Mutating a nanobody against a putative U5 snRNP helicase

The target is a putative U5 small nuclear ribonucleoprotein helicase from Spirurina, possibly just one domain of it.

Target sequence: MAHVCLEKVLWCLQATELGRIASHFYCTYETMQTYNQLLKATATEIDLFRIFSMSAEFKHIMVREEEKLELQKLAEHVPVPIKESLEESSAKVNVLLQAYISQLKLEGFALQSDMVFISQSAGRLFRALFEIVLWRGWAHLAQVCDFL

Starting nanobody, numbered sequentially along the chain: QVQLVESGGGSVQAGGSLRLSCAASGRTSYIAVVAWFRQAPGKERENVAVIKWYDGSTYYAESVKGRFTISRDNAKNTVYLQMNSLKPEDTAVYYCAASLLEGGGDFGPEDADYWGQGTQVTVSS

Backbone model:
């Protein structure tokens, strides 16, 4: 959105490719802007999980004090390292997504509820990431997005 | 958003030292990389030093290894560049840059998401 809008903003009366992707996968404009701004050809798997975790759809998910120890333990068992502080809300989203993918057991009921919410959105958000990567022609990142 | 403000530039004679500061404000908790770049007149902006935010690992251009040290103070959200044994060829505008992605390769100017305004360093013979 931002990249395309900056180039053609005054005369654009038709859907942009980012707008097409957002509409097709029901992603907020804010999420698509985040993906567009942060995705680069040099992004790693670690970066992709962080970018997903910054989706606007998850901004209501907060780290609860009683969750911190369990989040730390889960982070030790996820397949892709968590580099950011586990006190950050995006780190919690990252851990819970990876716990879902890896079928890790959660003890906290609130954590399990948050993981379910994240899992309900994960497929369409990763497909949106995949489409942006394809639009930009980054085949190596497309393979990572497809796996997820 | 992130704002970066450099300070500490100035004039010094060859062999002298300066310490540059880069103060970060805004959404600083998401910063993954901070780097110093420099640009001399008529030349392209070049990487000088990089610090990875989360593990503290550092990288230096060959031309400054052993003379420059990049470091951080997390309490102040500030990154420093200690420049020792300065030479006239170190004369440039020095820029602080930050990225929200760690990335898989060398950190170049195209990888930066945010830039500071720059601070002039002049080293006279």
């Amino acid at each position: 959105m931002a990249h395309v809008c900056l180039e053609k903003v005054l005369w654009c009366l038709q859907a942009t490719e980012l707008g097409r992707i957002a509409s097709h996968f029901y992603c907020t404009y804010e999420t698509m802007q985040t993906y567009n701004q942060l995705l680069k050809a040099t992004a790693t798997e670690i970066d992709l999980f962080r970018i997903f975790s910054m989706s606007a759809e998850f901004k209501h998910i907060m780290v609860r004090e009683e969750e911190k120890l369990e989040l730390q333990k889960l982070a030790e068992h996820v397949p892709v390292p968590i580099k950011e502080s586990l006190e950050e809300s995006s780190a919690k989203v990252n851990v819970l997504l990876q716990a879902y993918i890896s079928q890790l057991k959660l003890e906290g009921f609130a954590l399990q509820s948050d993981m379910v919410f994240i899992s309900q959105s994960a497929g369409r958000l990763f497909r949106a990431l995949f489409e942006i990567v394809l639009w930009r022609g980054w085949a190596h990142l497309a393979q990572v997005c497809d796996f997820l | 958003q992130v704002q970066l403000v450099e300070s500490g530039g100035g004039s010094v004679q060859a062999g002298g030292s300066l310490r540059l500061s880069c103060a970060a404000s805004g959404r600083t908790s998401y910063i993954a990389v901070v780097a110093w770049f420099r640009q001399a007149p008529g030349k392209e902006r070049e990487n000088v030093a990089v610090i990875k935010w989360y593990d503290g690992s550092t990288y230096y251009a060959e031309s400054v290894k052993g003379r420059f040290t990049i470091s951080r103070d997390n309490a102040k959200n500030t990154v420093y560049l200690q420049m020792n044994s300065l030479k006239p060829e170190d004369t440039a505008v020095y820029y602080c840059a930050a990225s929200l992605l760690e990335g898989g390769g060398d950190f170049g100017p195209e990888d930066a998401d945010y830039w500071g305004q720059g601070t002039q360093v002049t080293v006279s013979s």

All structures and effects here were predicted computationally, not measured by experiment.

Step 1. Glu102Lys reversed a charge in the nanobody's CDR3. The starting design, which served as the first template (the best design so far), had no reliable placement on the target, so Glu102 had no assignable contacts. The mutation was predicted to be deleterious. The mutant could not be placed reliably either, leaving no structural explanation.

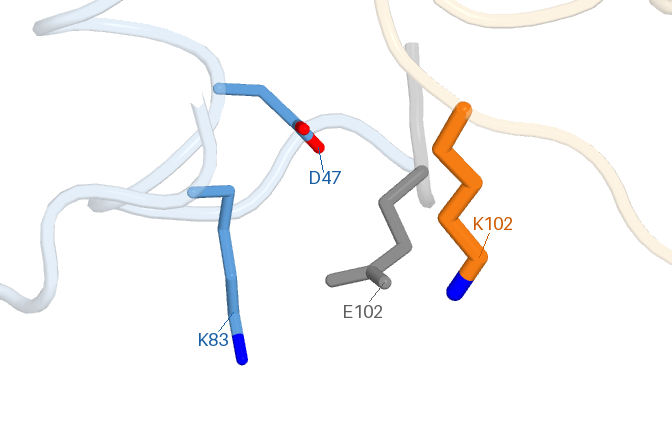
Glu102Lys with target Asp47 and Lys83, showing the old side chain in gray, the new one in orange and target residues in blue. Only one of the repeated predictions is pictured each time, with dashes for its possible hydrogen bonds; a bond that most other predictions lack is treated as absent in the text.

Step 2. Glu102Thr put a short, uncharged, beta-branched side chain at the same position, where the glutamate's partners were unknown. It scored below the template, and the binding mode stayed uncertain. Neither reversing the charge nor removing it in this way had helped.

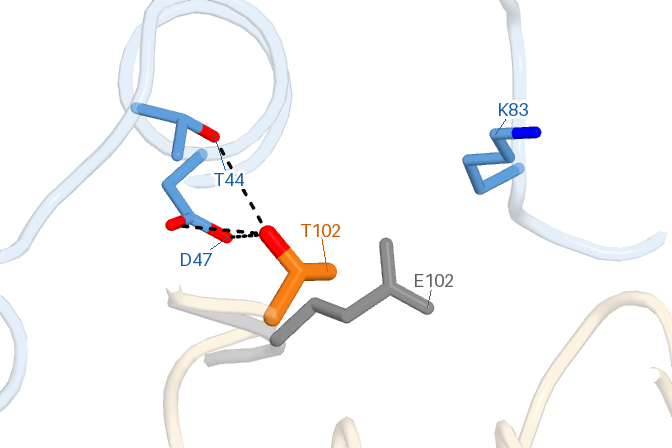
Glu102Thr with target Thr44, Asp47 and Lys83.

Step 3. Gly104Ile added a bulky hydrophobic group to the glycine run in CDR3, which had no defined contacts. This was predicted to destabilize the complex, and no dependable pose emerged. Isoleucine allows far fewer backbone conformations than glycine, so it may have restricted the loop unfavorably.

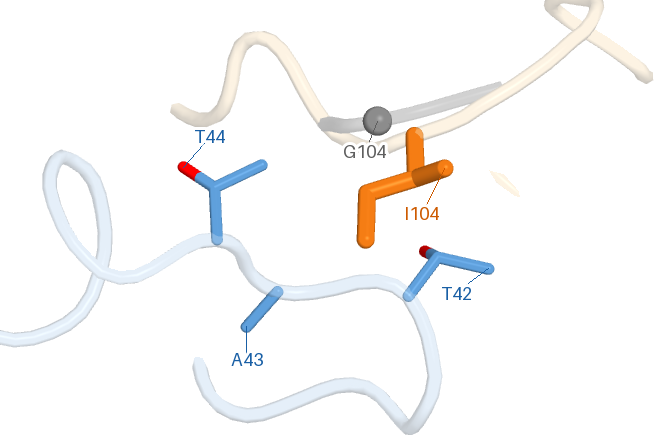
Gly104Ile with target Thr42, Ala43 and Thr44.

Step 4. Gly103Glu introduced an acid at the neighboring CDR3 glycine, also without known partners. The prediction was weaker binding. With the nanobody's position still unresolved, the cost could have come from charge, bulk or lost flexibility.

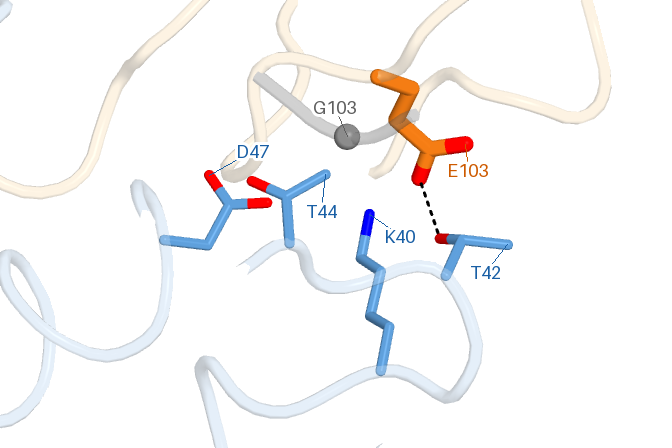
Gly103Glu with target Lys40, Thr42, Thr44 and Asp47.

Step 5. Val34Met lengthened a hydrophobic side chain at the end of CDR1, where no contact could be assigned to the valine. It was predicted to be neutral, and the template was kept. Met34 made no persistent contact with the target, which probably explains the lack of effect.

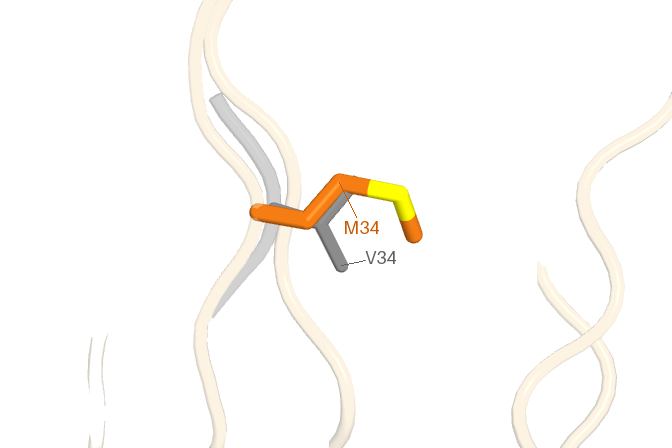
Val34Met, with no target residue close enough to be drawn.

Step 6. Tyr54Ile exchanged an aromatic ring in CDR2 for a branched aliphatic group. What the tyrosine touched was unknown. The mutant scored below the template and had no trustworthy pose, so contacts could not account for the drop.

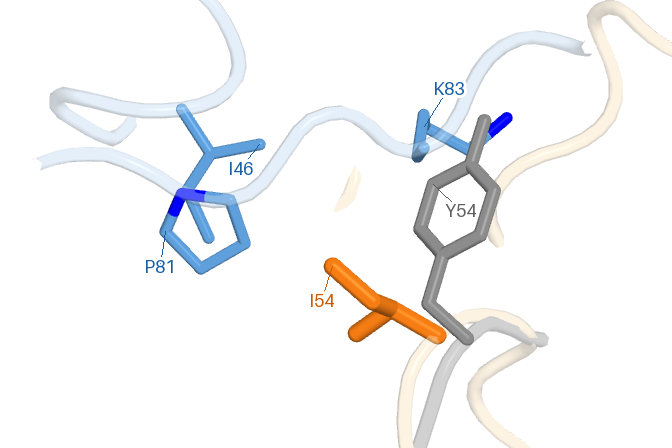
Tyr54Ile with target Ile46, Pro81 and Lys83, the old nanobody overlaid on the new pose.

Step 7. Ser29Lys + Glu102Tyr + Asp111Tyr added a positive charge to CDR1 and replaced two CDR3 acids with aromatics. None of the original residues had established partners. Together the mutations were predicted to destabilize the complex. The placement remained ambiguous, and the loss could not be pinned on any one of them.

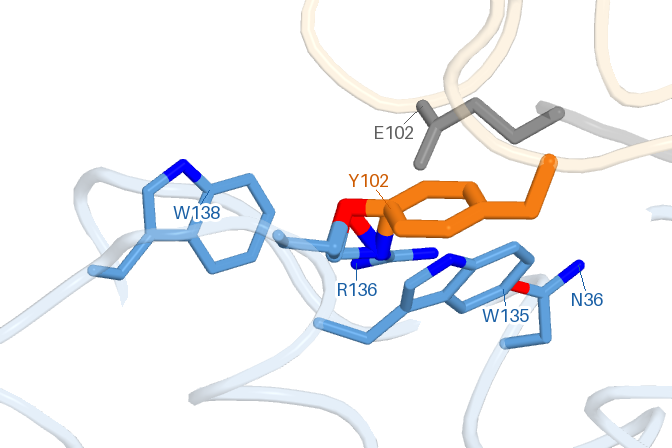
Glu102Tyr with target Asn36, Trp135, Arg136 and Trp138, the old nanobody overlaid on the new pose.

Step 8. Tyr54Glu replaced the CDR2 tyrosine, its contacts still undefined, with a flexible acid. A deleterious effect was predicted, again without a settled pose. Two chemically very different replacements had now lost to tyrosine, suggesting that the ring they both lacked mattered.

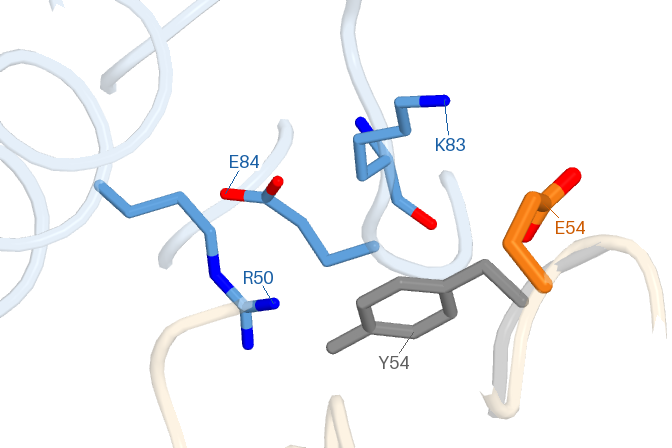
Tyr54Glu with target Arg50, Lys83 and Glu84.

Step 9. Gly103Gln tried glutamate's uncharged counterpart at this CDR3 glycine, which still had no identifiable partners. It was predicted to weaken binding, and the mutant's orientation was unclear. Since Glu and Gln both scored below glycine, size or backbone freedom seemed a likelier cause than charge.

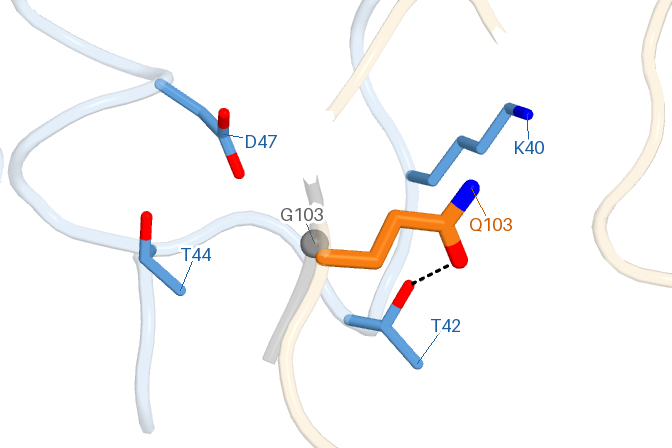
Gly103Gln with target Lys40, Thr42, Thr44 and Asp47.

Step 10. Glu102Trp placed the largest aromatic side chain in CDR3, in place of the glutamate with no assigned contacts. It scored about level with the template and was not adopted. No reliable pose was available to show why tryptophan was tolerated when lysine and threonine were not.

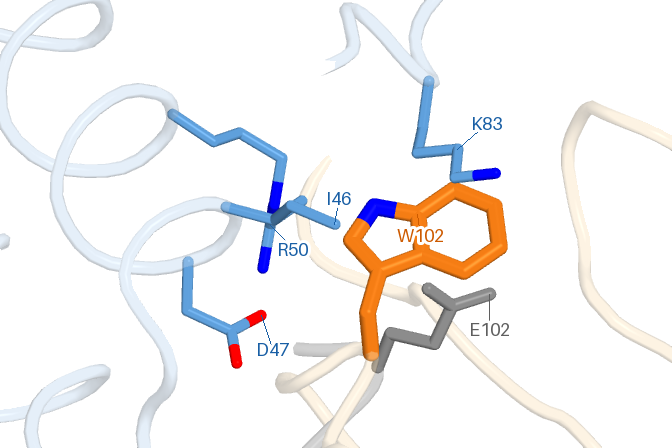
Glu102Trp with target Ile46, Asp47, Arg50 and Lys83.

Step 11. Tyr54Phe removed only the hydroxyl from the CDR2 tyrosine, whose partners remained unknown. This was predicted to stabilize the complex, and the mutant became the template. The nanobody now had a defined pose, with Phe54 resting against the target's helical Arg50 and loop residues Lys83 and Glu84. A flat ring can lie along the aliphatic stems of such long, charged side chains, which isoleucine and glutamate would do less well. Tyrosine's hydroxyl may have been awkward to accommodate there.

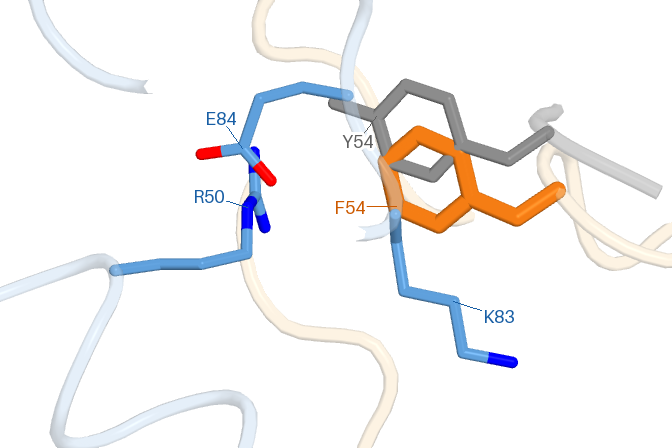
Tyr54Phe with target Arg50, Lys83 and Glu84.

Step 12. Tyr30Leu changed a CDR1 residue that packed against target Met54 and made a backbone hydrogen bond to target Arg50. The mutation was predicted to be beneficial and was carried forward. Leu30 kept both interactions and also packed against target Glu88, while nanobody Leu101 lost its contact with target Lys40. The smaller leucine probably fitted better between Met54 and Glu88 while still offering the methionine a nonpolar surface.

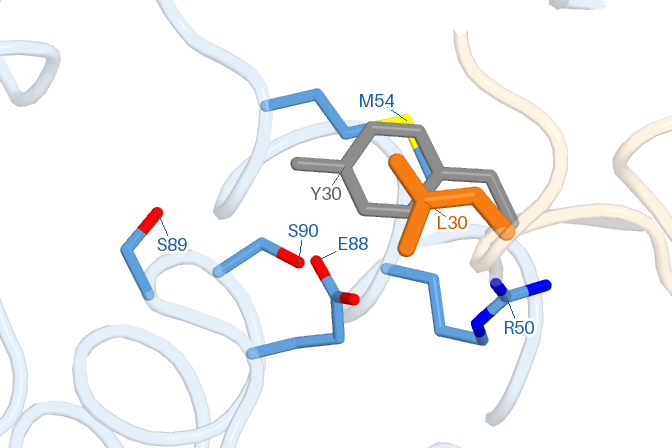
Tyr30Leu with target Arg50, Met54, Glu88, Ser89 and Ser90.

Step 13. Gly104Asp + Asp106Glu + Asp113Trp all fell in CDR3. Gly104 had a main-chain to main-chain hydrogen bond with target Thr42, Asp106 had no lasting contact, and Asp113 formed a salt bridge with target Lys40. The combination scored far below the template, which stayed as it was. The defined pose was lost. Tryptophan cannot replace the ion pair with Lys40, making Asp113Trp a plausible contributor, but the three effects could not be separated.

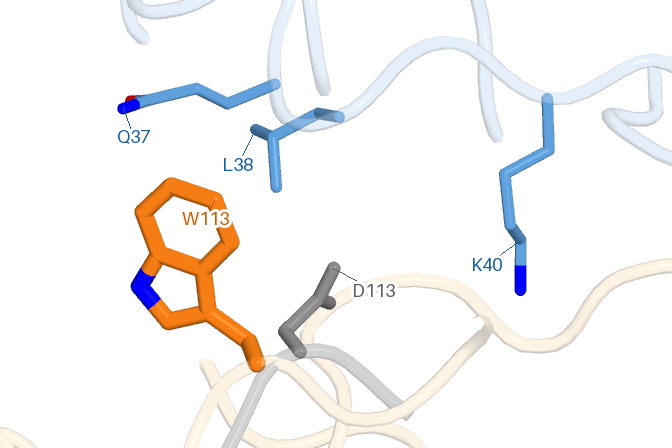
Asp113Trp with target Gln37, Leu38 and Lys40.

Step 14. Ser57Asn + Leu101Ile + Gly104Asp combined one CDR2 mutation with two in CDR3. Ser57 had no regular partner, Leu101 packed against target Leu38, Asp47 and Ile51, and Gly104 had its main-chain bond to target Thr42. The set was predicted to strengthen binding, and all three mutations entered the template. Asn57 likewise found no regular partner. Ile101 kept Asp47 and Ile51 but traded Leu38 for Lys40 and Ala43. Asp104 preserved the Thr42 bond and added packing against target Thr44, while nanobody Asp111 exchanged a hydrogen bond to Thr42 for a backbone hydrogen bond to Lys40. CDR3 may have settled more snugly against the target loop from Lys40 to Thr44, though no single mutation could be credited. Asp104 was evidently tolerable here, so it was unlikely to be the sole cause of the drop in step 13.

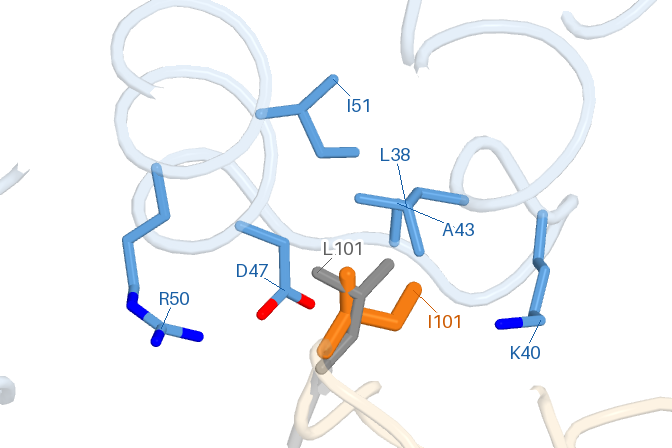
Leu101Ile with target Leu38, Lys40, Ala43, Asp47, Arg50 and Ile51.

Step 15. Asp55Glu + Ser99Asp + Asp113Trp altered CDR2 and both ends of CDR3. Asp55 had no consistent contact, Ser99 only grazed target Lys40, and Asp113 was salt-bridged to that lysine. These mutations were predicted to weaken binding and were dropped. Even so, Glu55 formed a salt bridge with target Lys83 and Asp99 formed one with Lys40. Trp113 hydrogen-bonded to and packed against target Gln37, and nanobody Ile101 picked up target Leu38. These gains did not explain the result. Exposed salt bridges often repay little of their desolvation cost, and Asp99 may have been a poor substitute for Asp113. Both sets containing Asp113Trp scored below their templates, although it was never tested alone.

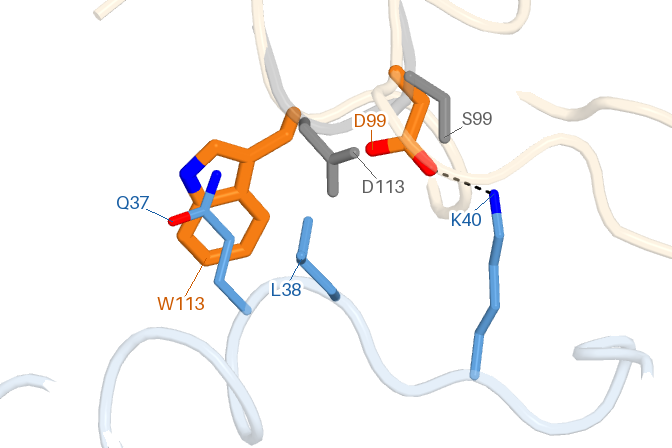
Asp113Trp and Ser99Asp with target Gln37, Leu38 and Lys40.

The best design was the template from step 14, carrying Tyr30Leu + Tyr54Phe + Ser57Asn + Leu101Ile + Gly104Asp. It scored far above the starting nanobody, with a moderately confident predicted interface.

Final sequence: QVQLVESGGGSVQAGGSLRLSCAASGRTSLIAVVAWFRQAPGKERENVAVIKWFDGNTYYAESVKGRFTISRDNAKNTVYLQMNSLKPEDTAVYYCAASLIEGDGDFGPEDADYWGQGTQVTVSS

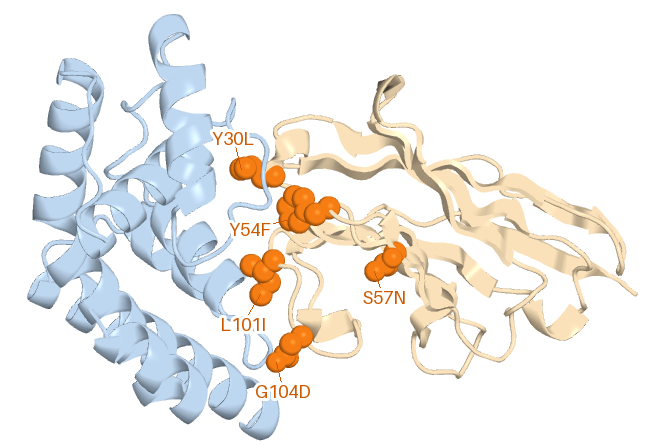
The final complex, with the target in pale blue, the nanobody in pale orange and side chains that differ from the start as orange spheres.

For this target, the predictions favored nonpolar side chains of the right shape, surrounded by polar contacts. Nanobody position 54 did best with phenylalanine, lying against target Arg50 and Lys83. Position 30 preferred leucine to tyrosine beside target Met54 and Glu88. In CDR3, Leu100 packed against target Leu38, and Ile101 against Lys40, Ala43, Asp47 and Ile51.

Backbone hydrogen bonds carried much of the rest of the modeled interface, linking nanobody Leu30 and Leu100 to target Arg50, Glu102 and Gly103 to Asp47, Asp104 to Thr42, and Asp111 to Lys40. Nanobody Arg27 formed a salt bridge with target Glu88 and Ser29 hydrogen-bonded to it, while Asp113 paired with target Lys40. The predictions favored keeping that acid at 113, although the evidence came only from combined mutations.

They argued against Ile or Glu at 54, Lys or Thr at 102, Glu or Gln at 103 and Ile at 104, all tested before the nanobody had a defined pose. They also gave no support to adding salt bridges at the expense of the existing one between Asp113 and target Lys40.